The target was an IPT/TIG domain-containing protein from an unclassified Streptomyces.

Target sequence: MPASHPAGDARDTPCSHGTRTTHGPTHHYTYLAVPAVSSLNPSSGPALGGTAVTLTGSGLTYADEVRFGSVPVPFTAVSDTQIIAVAPAGVPGTVTVVVRTPAGTASGIPYQYVT

Starting antibody Fv, with its heavy chain (HC) and light chain (LC) each numbered sequentially: VH: EVQLQQPGPVLVKPGASVRMSCKASGYDFTYSVMNWVKQSHGKSLEWIGIILPFNSVTKYNQKFKGKATLTVDTSSSTAYMELNSLTSEDSAVYYCTRYFYSYSYSGTLNYWGQGTSVTVSS VL: DVVLTQTPLSLPVNIGDQASISCKSTKSLPKYGGAAMLDWYLQKPGQSPQLLIYLVSKRASGVPDRFSGSGSGTDFTLKISRVEAEDLGVYYCFQSGPPSTFGSGTKLEIK

The predicted pose of the binder on its target:
Amino acid sequence: MPASHPAGDARDTPCSHGTRTTHGPTHHYTYLAVPAVSSLNPSSGPALGGTAVTLTGSGLTYADEVRFGSVPVPFTAVSDTQIIAVAPAGVPGTVTVVVRTPAGTASGIPYQYVT
Amino acid sequence: EVQLQQPGPVLVKPGASVRMSCKASGYDFTYSVMNWVKQSHGKSLEWIGIILPFNSVTKYNQKFKGKATLTVDTSSSTAYMELNSLTSEDSAVYYCTRYFYSYSYSGTLNYWGQGTSVTVSS
Amino acid sequence: DVVLTQTPLSLPVNIGDQASISCKSTKSLPKYGGAAMLDWYLQKPGQSPQLLIYLVSKRASGVPDRFSGSGSGTDFTLKISRVEAEDLGVYYCFQSGPPSTFGSGTKLEIK
């Protein structure tokens, strides 16, 4: 896991997408921590969707996409360690929940759709 | 049918606290995010914050940190907001409102309570 | 914080007129499915706000097709092709950041 870097709100700066925001000269990057998701709570819900799911992890402040399987969903980054996302409608079975930030993609957390 | 029931008008003195309720029915309260919104008389709407009843996780507008406290009672499907240290600037209508889920988007505020009018008067 | 500025603040119209309301944001808004997360609400006199438009241009259930939304980047517009009496009230744009913010409001009223 790469070391954490101090960062401002990357979505609010013109340099957040691999351009420069630095602790020193204006030409250096501010590095973002690589995202990780360690748990979902709840980890299951109705196939009709609508369940608010808390994603717990690290490096989540600047998340720009959350998906349940192939379906992107609206979400709220509560803190660097928590996202609230609402599960979309799906087919009974298991999907992988994915979070993307400018620093990379966290994946591999299962969510179970039940009947 | 989704309903959010809020109490009628309240009159309170400066410096006091008030706790208002939002009783929800017609949906899964525990797993749905509840929002609170302030509307000052003749003025724009201000988002106060959210609470997820399942785990009581909150996110506040920075303007309202220390002023508003959001809680829930999942057994009664009721959300609460407490406002402390009331001043005349807290006189407003306060709404609870729930995000609406559509097929691929859940960020809209399609279900609103009728609002609780708070008047702070000496 | 994102500031949403609406113009005009007051929009007097006759029934049957077209109406156009602008919402400008100080920052690009977060996107969902390629569309900015920008919504429009109507608050009729004595009522709670009600959703009209979400994701810039999608009409909420039961909203007549005389309402349309458009825009991209930081500039968004709500249009009413033929104003009816039930359309009167205050219109707000809304973005669901955190913090979520509402526009300054536009009062649609009869001349």

Every structure and binding outcome here was predicted, and none was measured.

The first mutant, HC Y31L with HC Y103L, was predicted to impair binding severely. HC Y31 had rested against target P42 and T51 and shared a backbone hydrogen bond with target A52, while HC Y103 had no stable contact. The mutant could not be placed reliably on the target. Loss of the HC Y31 ring seemed the likelier cause, though neither swap was tested alone.

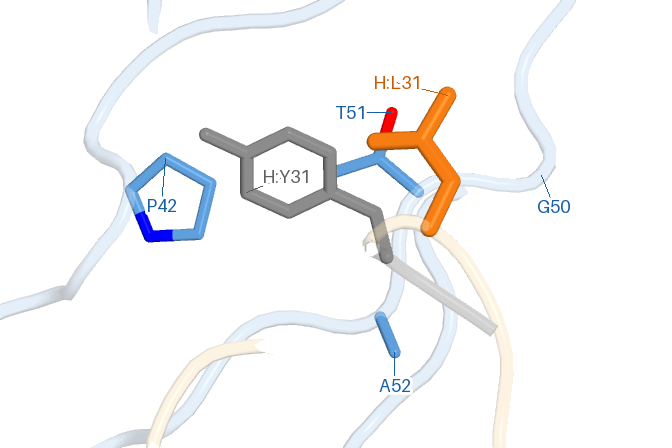
HC Y31L laid onto the parent's pose, with the old side chain in gray, the new one in orange and target P42, G50, T51 and A52 in blue. Each close-up shows one of several predicted models, with close polar atoms joined by dashes; a bond that most other predictions lack is treated as absent in the text.

Together, HC Y31H, HC G107R and LC P98D strongly disfavored binding in the model, leaving no dependable pose. Histidine put a smaller, more polar ring at HC 31. The other swaps added charge where HC G107 had made no lasting contact and LC P98 had only grazed target T76 and A77. Any of the three could have been responsible.

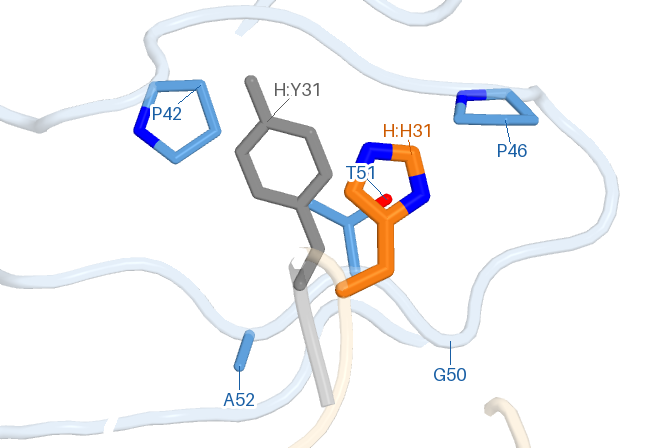
HC Y31H laid onto the parent's pose, with target P42, T51 and A52.

Adding HC Y101R and HC Y105L was expected to make binding much weaker. The two tyrosines had only brushed target V86 and P74, respectively, yet without them the binder found no convincing position. Such light contacts did not explain so large a loss.

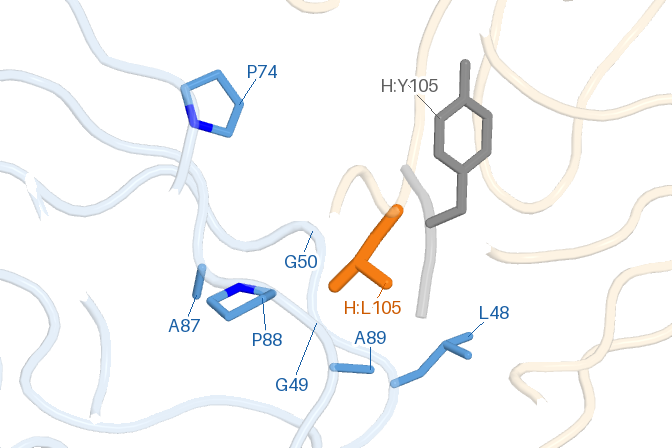
HC Y105L with target L48, P74, P88 and A89.

Following HC F54N, the target was predicted to be bound better, and this mutant became the parent sequence. The phenylalanine had lain against target N41, whereas the asparagine just reached target N41 and P42. The binder shifted, bringing LC P30 against target H5. A small amide may have suited this polar spot better than a hydrophobic ring.

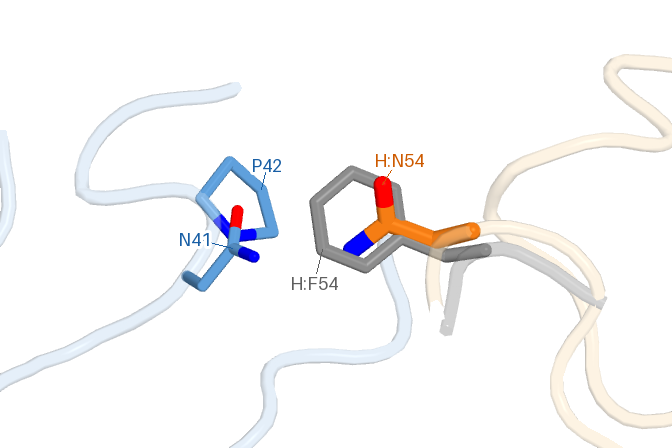
HC F54N with target N41 and P42.

In the model, HC Y31R, HC Y101F and LC Y32V appeared to leave the binder far worse at binding, with no reliable placement. In the parent sequence, HC Y101 had only skimmed target P74, and LC Y32 had lacked a steady partner. Suspicion therefore fell on HC 31, where a flexible, charged side chain replaced the ring covering target P42 and T51.

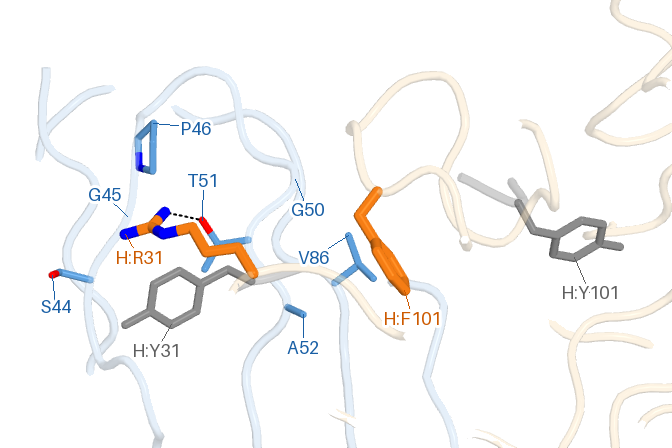
HC Y31R and HC Y101F with target G50, T51, A52 and V86.

For predicted binding, the combination of HC I50E, HC Y103F and LC P98R was very harmful. HC I50 had lightly touched target T76 and I84, HC Y103 had grazed target P88, and LC P98 had leaned on target T76. No clear pose remained, perhaps because two charges had been introduced beside an uncharged strand surface.

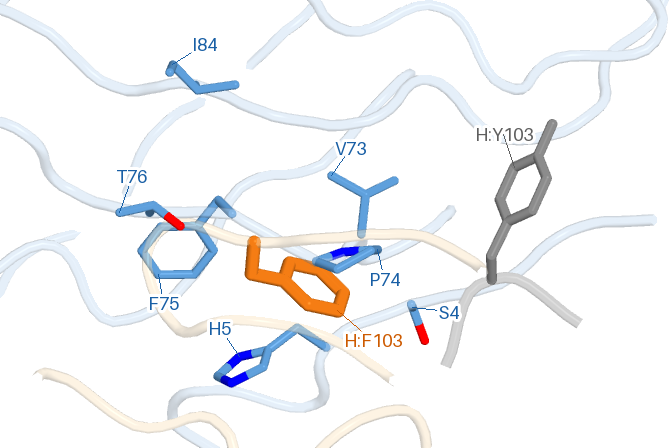
HC Y103F laid onto the parent's pose, with target P74, T76 and I84.

HC V33I with LC P98N was predicted to improve binding, and both swaps entered the parent sequence. The valine had scarcely reached target A52 and I84, but isoleucine, one carbon larger, sat against both and plausibly filled a hydrophobic gap. LC N98 gave up the proline's contact with target T76 and brushed target A77. As the pose moved, HC Y101 met target G50 and V86, and HC Y103 met target A89. Neither swap could be credited alone.

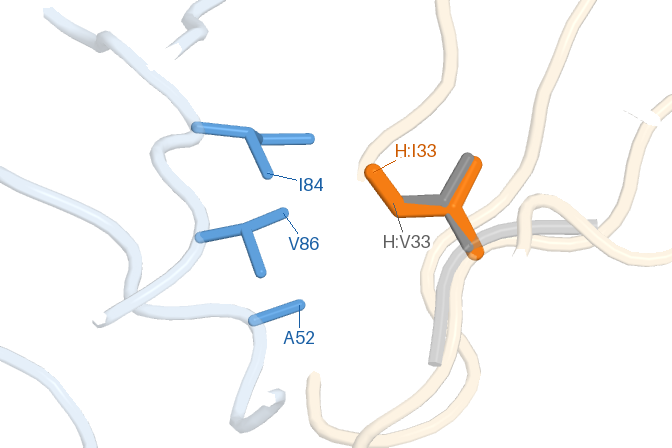
HC V33I with target A52, I84 and V86.

Within the binding region, HC L52V, HC T58G and HC Y103F had a roughly neutral influence on modelled binding and were not kept. In a shifted pose, HC V52 held target I84 but lost A52, HC 58 still grazed target V78, and HC F103 let go of target L48 and A89. The contacts did not show why these losses cost so little.

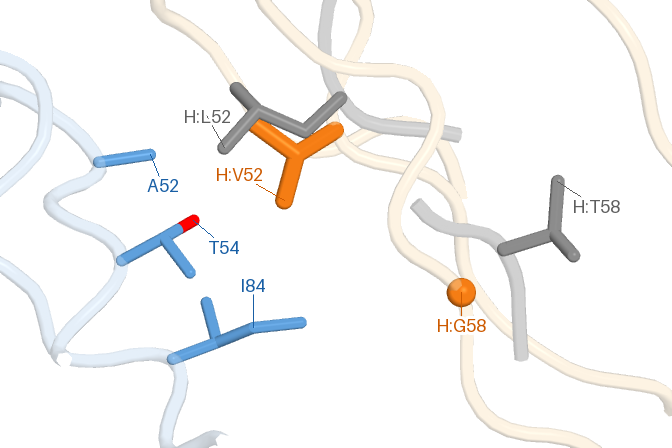
HC L52V and HC T58G with target A52, T54 and I84.

Adding HC Y31L and HC L52W was expected to weaken binding greatly, and no trustworthy pose emerged. The ring over target P42 and T51 was again removed, and tryptophan may have been too bulky for the leucine's place against target A52 and I84.

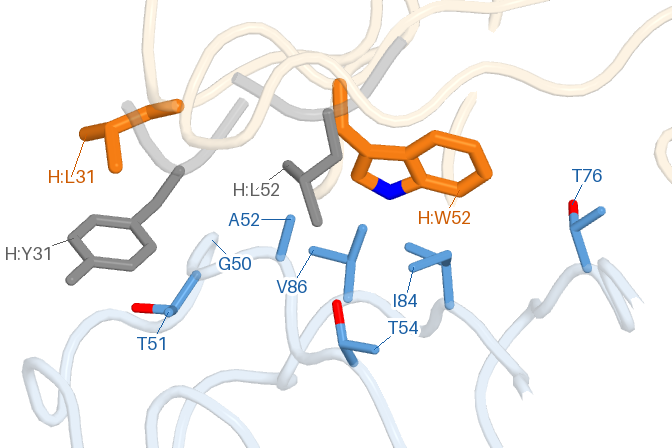
HC Y31L and HC L52W with target T51, A52 and I84.

After HC N54I and HC Y103R, the target was predicted to be bound far worse than by the parent sequence. HC N54 had by then formed a hydrogen bond to target N41, which isoleucine could not replace. HC R103 kept target A89 but lost L48, and a shift brought HC I50 onto target T76. Since losing the HC Y103 contacts had been tolerated earlier, the missing hydrogen bond or the new charge seemed more likely to blame.

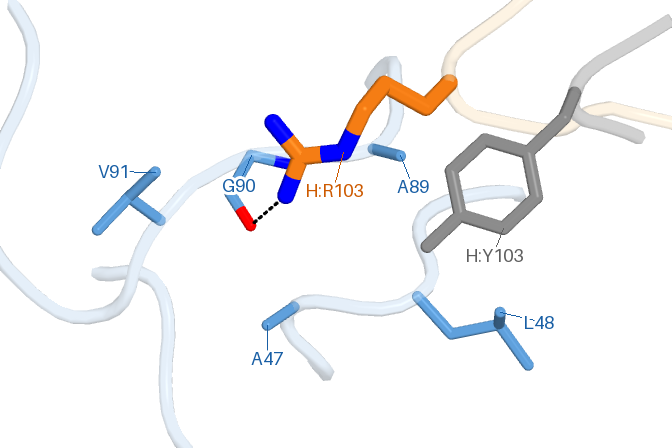
HC Y103R with target L48, A89 and G90.

In the model, HC N55D appeared to leave the binder better at binding, and it was carried forward. Aspartate kept the asparagine's hydrogen bond to target T54 while the pose adjusted. A carboxylate of nearly the same size may have accepted that bond more strongly from the threonine hydroxyl.

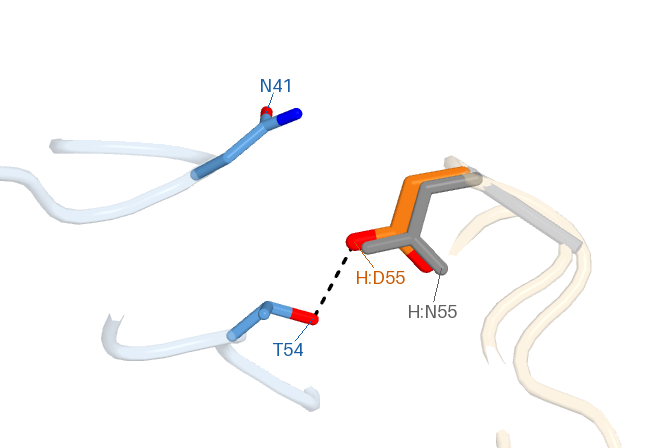
HC N55D with target N41 and T54.

For computed binding, the set of HC Y99T, HC G107T and LC P30V was beneficial, and all three joined the parent sequence. HC 99 and LC 30 had no stable contact before or after. HC T107, unlike the glycine, settled against target P74 and V86, a nonpolar patch that could suit its methyl group. The binder also moved, so that HC K59 met target T76, HC Y105 met target V71, and HC Y101 hydrogen-bonded to the backbone of target A89. Each swap's share remained unknown.

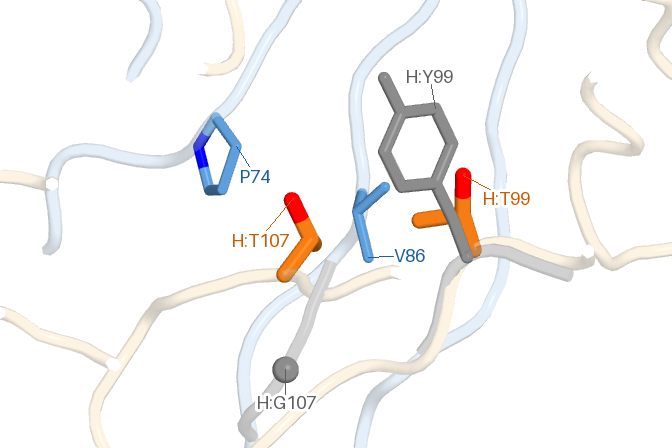
HC G107T and HC Y99T with target P74 and V86, the earlier binder laid onto the new pose.

HC V57M, HC K59V and HC S106P were predicted to impair binding sharply. HC M57 retained target V78, Q82 and I84, and HC V59 retained target T76 and V78, while HC P106 lost a faint contact with target P74. Although LC N98 gained target T76, HC I50 lost it, and HC Y105 left target V71 and P88. Proline, which restricts the backbone, may have distorted the loop carrying HC Y105, but it was not tested separately.

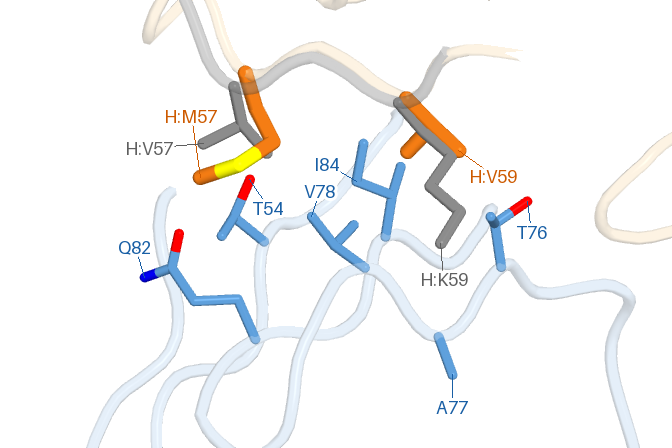
HC V57M and HC K59V with target T76, V78, Q82 and I84.

Together, HC L52Y, LC Y32F and LC N98L strongly disfavored predicted binding and gave no credible pose. A large ring again replaced the leucine facing target A52 and I84. LC Y32, which had lain along target P72, V73 and P74, lost its hydroxyl, and LC N98, by then hydrogen-bonded to the backbone of target A77, lost its amide. Crowding and the loss of polar groups were both plausible causes.

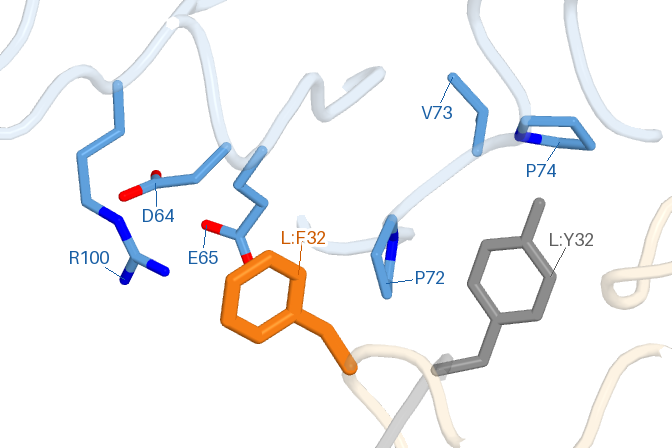
LC Y32F laid onto the parent's pose, with target P72, V73 and P74.

Adding HC N54Y and LC N98L was expected to make binding much weaker. HC Y54 still hydrogen-bonded to target N41 and also pressed against it, while LC L98 traded the bond to target A77 for contact with T76. The pose shifted, and HC I50 and HC K59 both left target T76. Either bulk at HC 54 or the leucine could have unseated them.

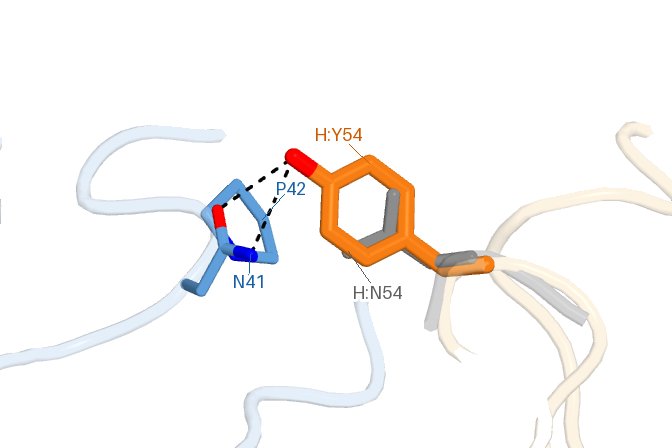
HC N54Y with target N41 and P42.

The best design carried HC V33I, F54N, N55D, Y99T and G107T, with LC P30V and P98N. It was predicted to bind far better than the starting Fv, through a confidently modelled interface.

Final sequence: VH: EVQLQQPGPVLVKPGASVRMSCKASGYDFTYSIMNWVKQSHGKSLEWIGIILPNDSVTKYNQKFKGKATLTVDTSSSTAYMELNSLTSEDSAVYYCTRTFYSYSYSTTLNYWGQGTSVTVSS VL: DVVLTQTPLSLPVNIGDQASISCKSTKSLVKYGGAAMLDWYLQKPGQSPQLLIYLVSKRASGVPDRFSGSGSGTDFTLKISRVEAEDLGVYYCFQSGNPSTFGSGTKLEIK

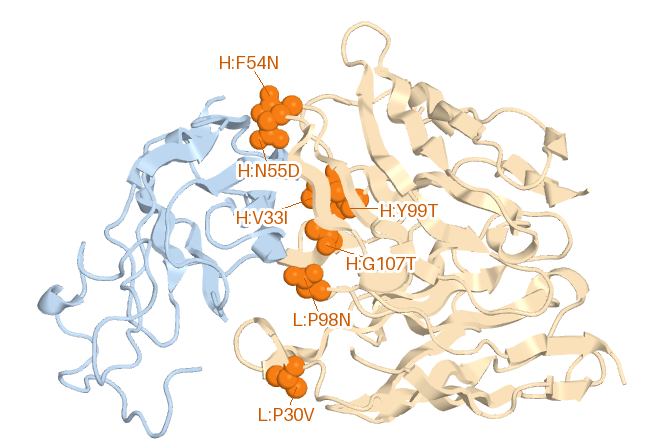
The final complex, with the target in pale blue, the binder in pale orange and the swapped side chains as orange spheres.

Overall, the predictions favored medium-sized aliphatic side chains over the target's strands: HC I33 and L52 on target A52 and I84, HC V57 on target V78, Q82 and I84, and HC I50, joined by HC K59, on target T76. Tyrosines covered the surrounding loops and strand edges, with HC Y31 on target P42 and T51, HC Y101 on target G49, G50, V86 and P88, HC Y105 on target V71 and P88, and LC Y32 on target P72 to P74. The compact HC T107 fitted against target P74 and V86.

Short polar side chains were favored for hydrogen bonding, namely HC N54 to target N41, HC D55 to target T54, and LC N98 to the backbone of target A77. Only the first two were supported by single swaps.

The predictions argued against replacing HC Y31 or Y101, and against large rings at HC 52, hydrophobic or aromatic residues at HC 54, and leucine or a charge at LC 98. Most of these warnings came from mutants with several swaps, so they marked risks without proving individual causes.